Scientist: How does a binder grip a site where exposed leucines lie among acidic side chains, across a helix and the edge of a strand? The target is a JAB domain-containing protein from Methanomicrobiales, and the design is a 77-residue minibinder.

The target sequence is MTIRGIKRDLLNLLLELGKDSHPNEFAALLTEECGVISELNLLPGTVTGSSSASVFFDMMPLGTHHAGSAHSHPNGVLRPSGADLNFFPRAGRYNLIIGAPYREGDWRCFTADGEPCELAVIP

The starting binder is RRRRSRAAFERLARGAARDPRFGDSERVIYLDGEPPVTAQVFRSARDLARAILRRRRSSRIRSLRLPDGRYFAVFEQ

Here is the predicted structure of the unmutated complex.
């Protein structure tokens, strides 16, 4: 199934999770329904630093299929780190980075290979 | 793993929107042929985000914004 986009309500929640976890990172796996990314599974714990999300993803169950991931960068850098690039292939095709100050536009989407990708926002 | 019907989720959300007491406490909702879920209505995305971050274990979260601006969410294991 081709992913058409992400629900606006989910994106808004991801931005709020970034705000409320700051200065700690949060990390989540994303699930689609009927071609739209609409659900999340929050990975356990909150830790500091930009590499913390990759530690959470090391706990991900093998053999499950997800649309991708989301995690936050308290430093505001909307680019994947080396640790992020190692994780994205395990999470799936659509990987969101949410960054401080967590405004409406403070996110980017990346493929499993770490290339920027477009992801429509569906109301 | 079987996905919960979107129509069933939306029916739960509409029911919660009509119940003014729903947002003050979690409710366990028993679904036909599925494990029960915890559901709650939150006044805002911020309140929902705070509730999510307080959970110390992995939870699948499904949410939607109600017409009055509140958020309905279900949490499942």

Colleague: It has to cover nonpolar surface while leaving charged groups access to water or a partner. The structures here are modeled, so every effect on binding is a prediction, not a measurement. Initially, the binder's second helix lies against target L13, E16 and L17, its third strand pairs with the backbone of target L40, and its arginines reach target E33 and E39.

Scientist: What happens with S58W in a binder loop and I61W in the third strand?

Colleague: That variant comes out far behind in the prediction. Binder I61 originally rests against target L40 and shares a backbone hydrogen bond with it, while S58 grazes target N41 and L42. The tryptophans may be too bulky here, but the variant has no reliable placement to inspect.

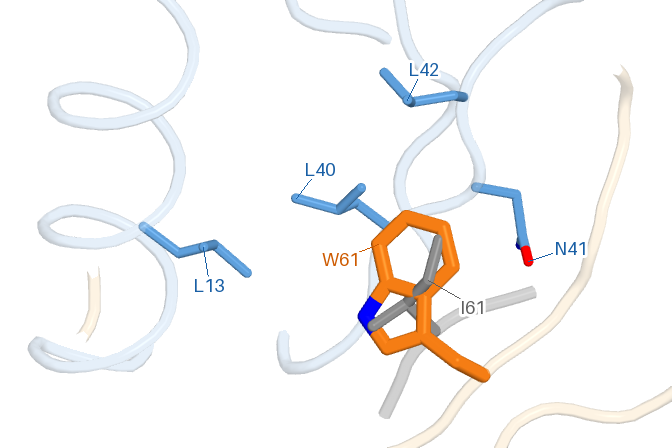
Binder I61W near target L13, L40, N41 and L42, with the old side chain gray, the new one orange and target residues blue. Throughout, dashed lines are the polar contacts of just the one model drawn; some don't hold up in repeat predictions, and the text doesn't count them.

Scientist: And S5A in the first helix, with A45Y and L53A in the second?

Colleague: The calculation strongly disfavors them, and the binding pose becomes uncertain. Beforehand, S5 skims target E33, A45 meets target E16, and L53 covers target L17, D20 and S21. Losing that cover or accommodating tyrosine could each be costly.

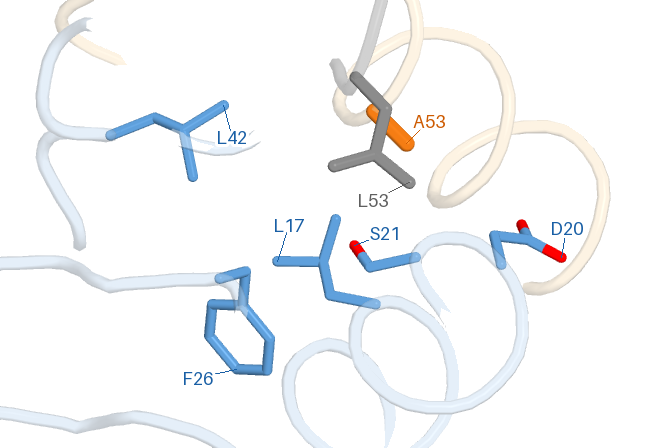
Binder L53A beside target L17, D20 and S21.

Scientist: What about R43A in a loop, A45L and I61T?

Colleague: The predicted effect is positive, and this becomes the working design. Where alanine meets only target E16, L45 also reaches target N12 and L13. T61 keeps both the backbone bond and the packing with target L40, and position 43 has no lasting contact either way. The leucine's wider reach is a plausible reason, though it isn't isolated.

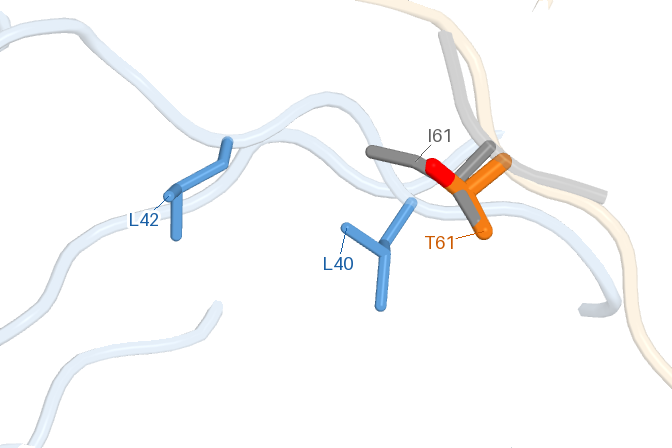
Binder I61T with target L40 and L42.

Scientist: Suppose three helical arginines change, through R3V, R6A and R46E.

Colleague: The variant falls far behind in the prediction, with no dependable pose. In the working design, R3 forms a salt bridge with target E39, R6 has a backbone hydrogen bond to target E33, and R46 pairs with target D20. Removing positive charges and adding a negative one probably suits this acidic surface poorly.

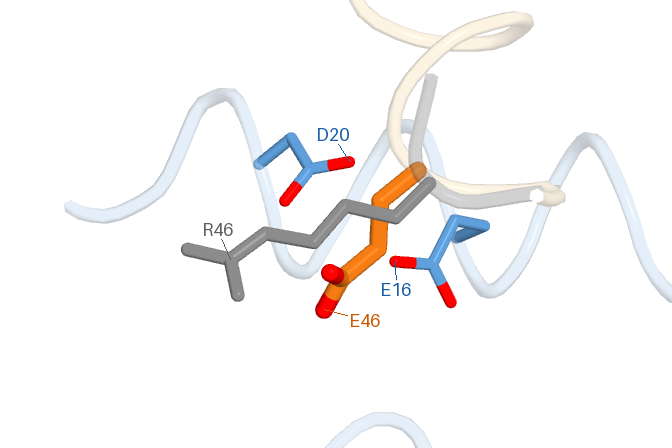
Binder R46E near target E16 and D20, with the variant laid onto the earlier design's pose.

Scientist: How does L53A fare with T61V?

Colleague: It is disfavored by the calculation. V61 preserves the contacts with target L40, but A53 loses leucine's contact with target L17 and only brushes target D20 and L42. A new salt bridge from binder R50 to target D20 apparently cannot make up for that.

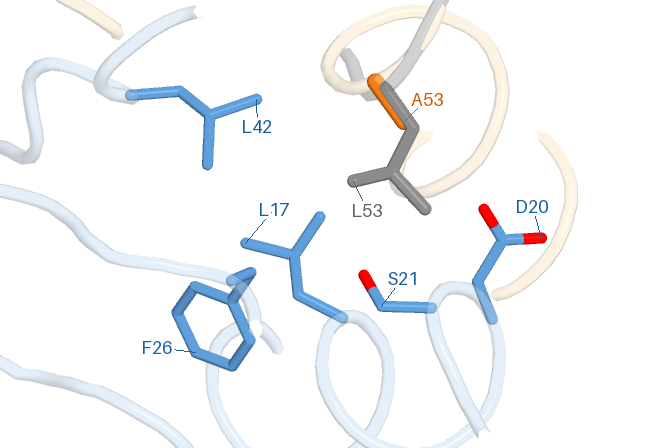
Binder L53A with target L17, D20 and L42.

Scientist: What do L45I and L48F in the second helix do alongside S59I in the loop?

Colleague: Their predicted effect is negative. Both helix positions keep their partners, including target L13. However, I59 loses serine's backbone hydrogen bond to target N41, and binder R6 loses its bond to target E33. Those losses or the altered side-chain shapes could be responsible.

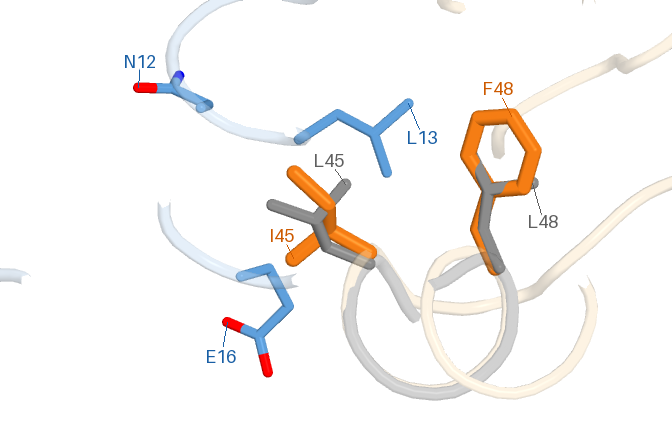
Binder L45I and L48F against target N12, L13 and E16.

Scientist: And R6A, I52F and S59G?

Colleague: That combination is heavily disfavored by the calculation. In the second helix, I52 nestles among target L13, L17 and L42, whereas phenylalanine meets target L13 and L40. Binder T61 stops packing against target L40, although it gains a hydrogen bond there, suggesting that the ring disturbs the fit. The hydrogen bonds from positions 6 and 59 also disappear, as does R3's salt bridge.

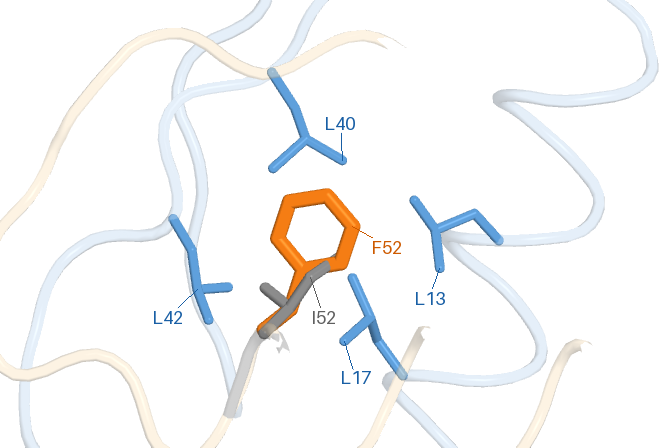
Binder I52F among target L13, L17, L40 and L42.

Scientist: What if F42V in the second strand accompanies the reversions L45A and T61I?

Colleague: This comes out behind in the prediction. A45 retains only target N12, giving up target L13 and E16. I61 touches target L40 and L42 but lacks the backbone pairing here, and S59 loses its bond to target N41. Position 42 makes no persistent target contact, so any contribution from it is probably indirect.

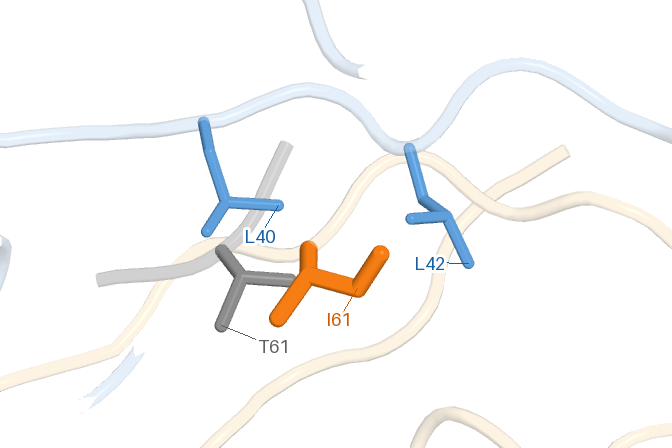
Binder T61I beside target L40 and L42.

Scientist: How about S58H, S59T and T61K?

Colleague: The predicted effect is strongly negative. S58 hydrogen-bonds to target N41 and the backbone of target L42, and S59 has a backbone bond to target N41; their replacements lose all of these. K61 keeps the strand pairing but no longer packs against target L40, so backbone pairing alone seems insufficient.

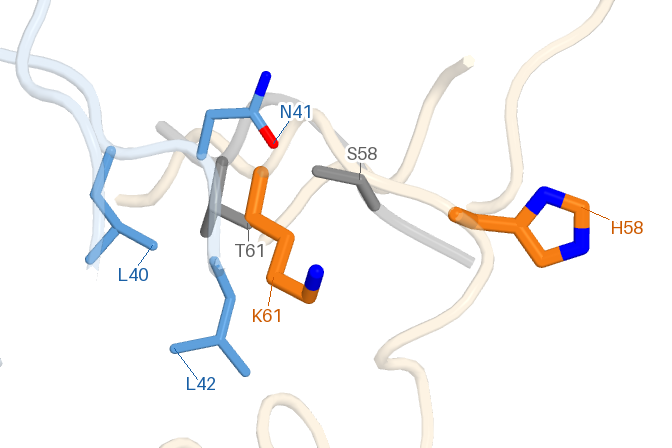
Binder T61K and S58H near target L40, N41 and L42.

Scientist: What of Y30N in a loop and L64R in the third strand?

Colleague: The pair comes out ahead in the prediction, and both enter the working design. The contacts don't explain why. Position 30 has no stable target partner, and position 64 only grazes target D9 before and after. Elsewhere, binder R6 gains packing with target E33, while R3 loses its salt bridge to target E39. Added positive charge near an acidic target might help.

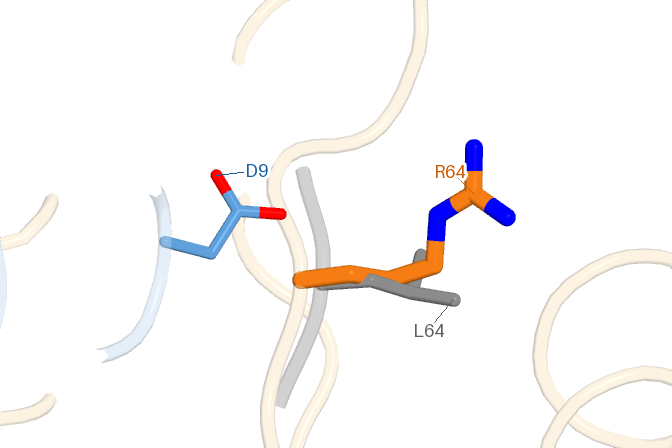
Binder L64R beside target D9.

Scientist: And L48M, S58V and S59H?

Colleague: The calculation disfavors them. M48 still meets target L13, and H59 keeps the backbone bond to target N41. Valine, though, has no hydroxyl, and S58's hydrogen bonds to target N41 and L42 vanish. That may be the cost, together with binder I52 losing contact with target L42.

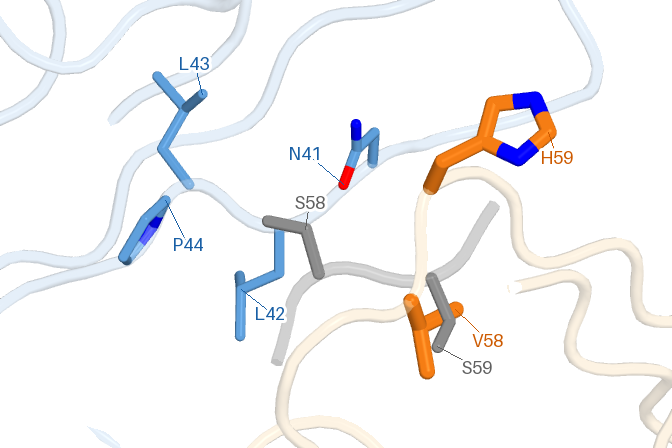
Binder S59H and S58V alongside target N41, L42, L43 and P44.

Scientist: What follows from A49G in the second helix and R65D in the third strand?

Colleague: A large negative effect is predicted. A49's methyl group sits against target E16 and L17, whereas glycine makes only glancing contacts and generally destabilizes helices. D65 loses the backbone hydrogen bond to target D9 and brings a like charge against it. Either could outweigh the bonds gained by binder R6 and R50.

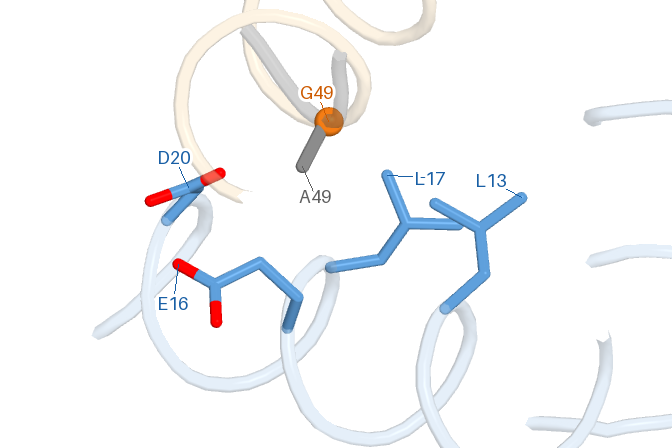
Binder A49G facing target L13, E16, L17 and D20.

Scientist: Take R2T in the first helix, L53A and R64F.

Colleague: That variant lands far behind in the prediction. Position 2 gives up only a faint contact with target E33, and position 64 still skims target D9. A53 again loses the packing against target L17 and D20. Removing two positive charges may compound that loss, despite a salt bridge gained between binder R50 and target D20.

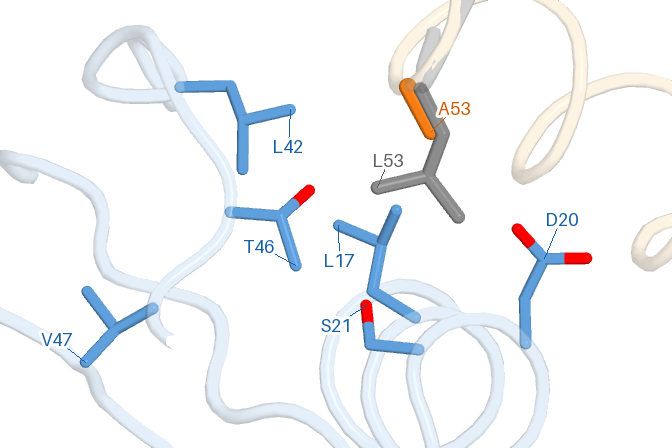
Binder L53A near target L17, D20, S21 and L42.

Scientist: What about R1E at the binder's tip, with L45S and R46H?

Colleague: They are strongly disfavored by the calculation. H46 gains packing with target E16 and D20 and a hydrogen bond to the latter. But small, polar S45 gives up leucine's close fit against target N12, L13 and E16, and E1 loses a hydrogen bond to the backbone of target H65. The losses appear to dominate.

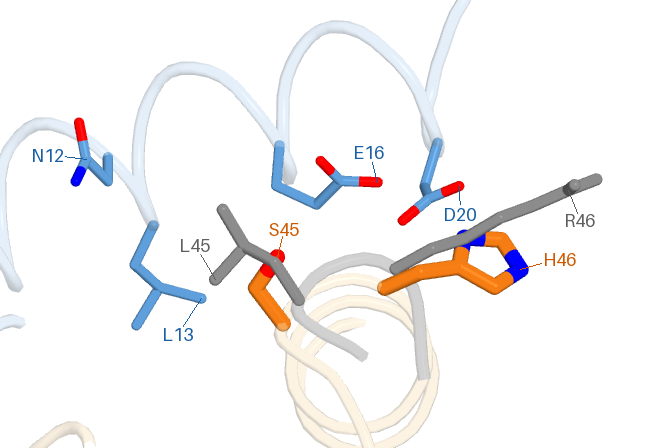
Binder L45S and R46H with target N12, L13, E16 and D20.

Scientist: And L45S paired with S58D?

Colleague: Here the predicted effect is sharply negative, and no trustworthy pose emerges. The substitutions remove the leucine covering target L13 and the serine bonding to target N41 and L42, so they may weaken the helix and loop contacts at once.

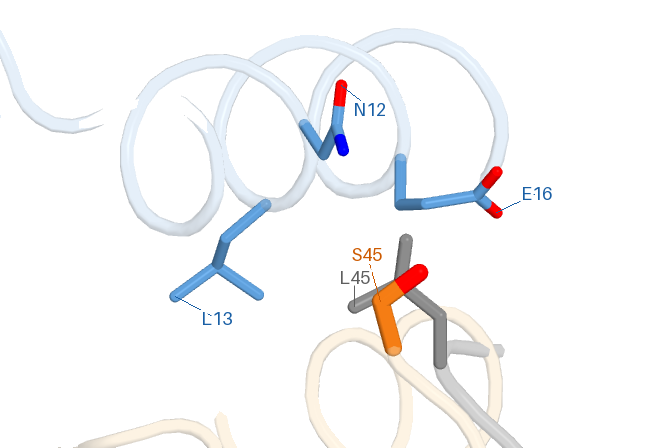
Binder L45S near target N12, L13 and E16.

Scientist: How do R3H, T61I and S63P fare together?

Colleague: They are favored by the calculation and carried into the working design. In the third strand, S63 scarcely reaches target D9 and L13, while proline's nonpolar ring settles against target D9, L10 and L13. I61 keeps the backbone bond and packing with target L40, H3 brushes target E33, and S59 loses its bond to target N41. Proline's added coverage is a likely contributor, but it is never tested alone.

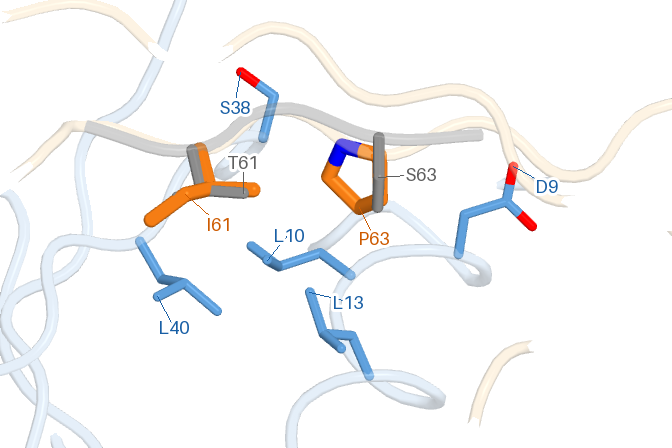
Binder T61I and S63P with target D9, L10, L13 and L40.

Scientist: What happens with S59Q and I61Y?

Colleague: The variant trails far behind in the prediction. The contacts offer little explanation, since Q59 gains a backbone bond to target N41 and Y61 retains both interactions with target L40. An aromatic ring may fit poorly at 61, which would agree with the tryptophan variant.

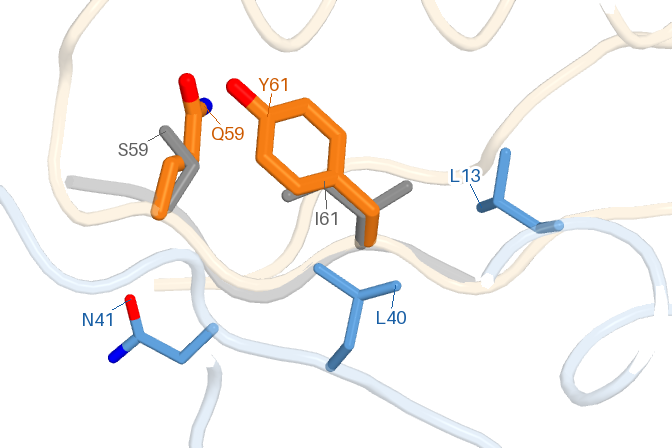
Binder I61Y and S59Q beside target L13, L40 and N41.

Scientist: And R6V, R60P and R65D?

Colleague: Their predicted effect is negative. V6 still touches target E33, but P60 trades the third strand's R60 salt bridge with target E39 for simple packing, and binder R62 stops packing against that glutamate. D65 keeps its backbone bond this time, yet again sets a negative charge beside target D9. Poorer charge matching is a reasonable reading.

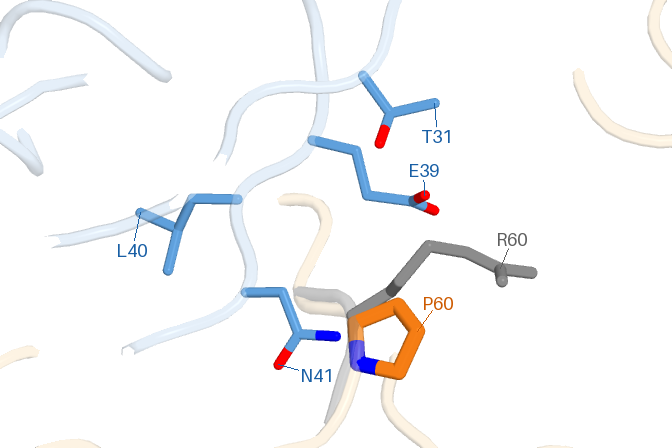
Binder R60P near target T31, E39, L40 and N41.

Scientist: What about R46E, I61V and R64F?

Colleague: This comes out behind in the prediction. V61 maintains the contacts with target L40, and F64 stays at the fringe of target D9. E46 replaces a lightly touching arginine with a negative charge near target E16 and D20, and binder R60 loses its salt bridge to target E39. Electrostatics again seems the likeliest cause.

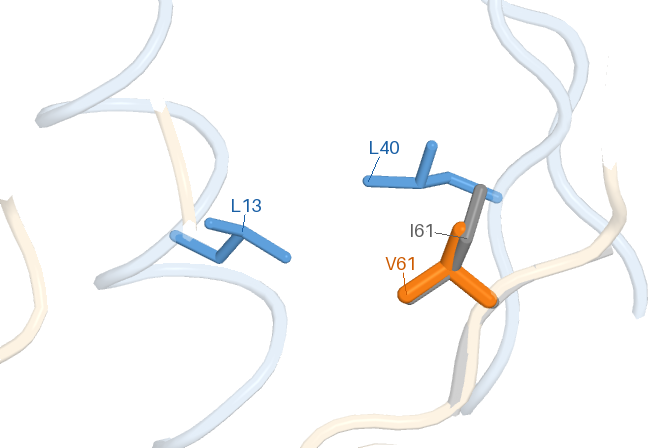
Binder I61V with target L13 and L40.

Scientist: Which design stands best overall?

Colleague: The one carrying R3H, Y30N, R43A, A45L, S63P and L64R, with position 61 back at isoleucine. It comes out far ahead of the start in the prediction, and its interface is modeled with confidence.

Its sequence is RRHRSRAAFERLARGAARDPRFGDSERVINLDGEPPVTAQVFASLRDLARAILRRRRSSRIRPRRLPDGRYFAVFEQ

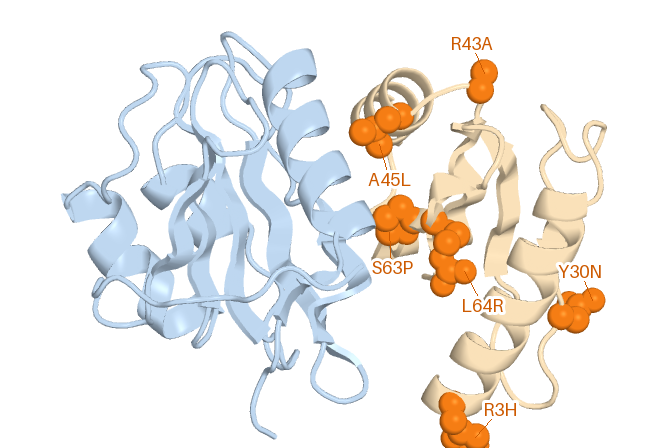
The whole final complex, with the target pale blue, the binder pale orange and side chains that differ from the start as orange spheres.

Scientist: So what does this target want from a binder?

Colleague: The substitutions come in groups, so preferences at single positions are inferences. The predictions favor a nonpolar helix face over target L13 and L17, with leucines at binder positions 45, 48 and 53, alanine at 49 and isoleucine at 52. Beside it, they favor a strand paired with target L40, carrying a compact isoleucine or threonine at 61, and a proline at 63 that reaches target L10 and L13. Around that core, they favor serine at 58 to hydrogen-bond with target N41, arginines at 60 and 62 for target E39, and arginines at 6 and 65 near target E33 and D9.

They disfavor variants that shrink binder positions 45, 49 or 53, put aromatic rings at 52 or 61, replace the serine at 58, or bring acidic side chains at 46 or 65 up to the target's own acids.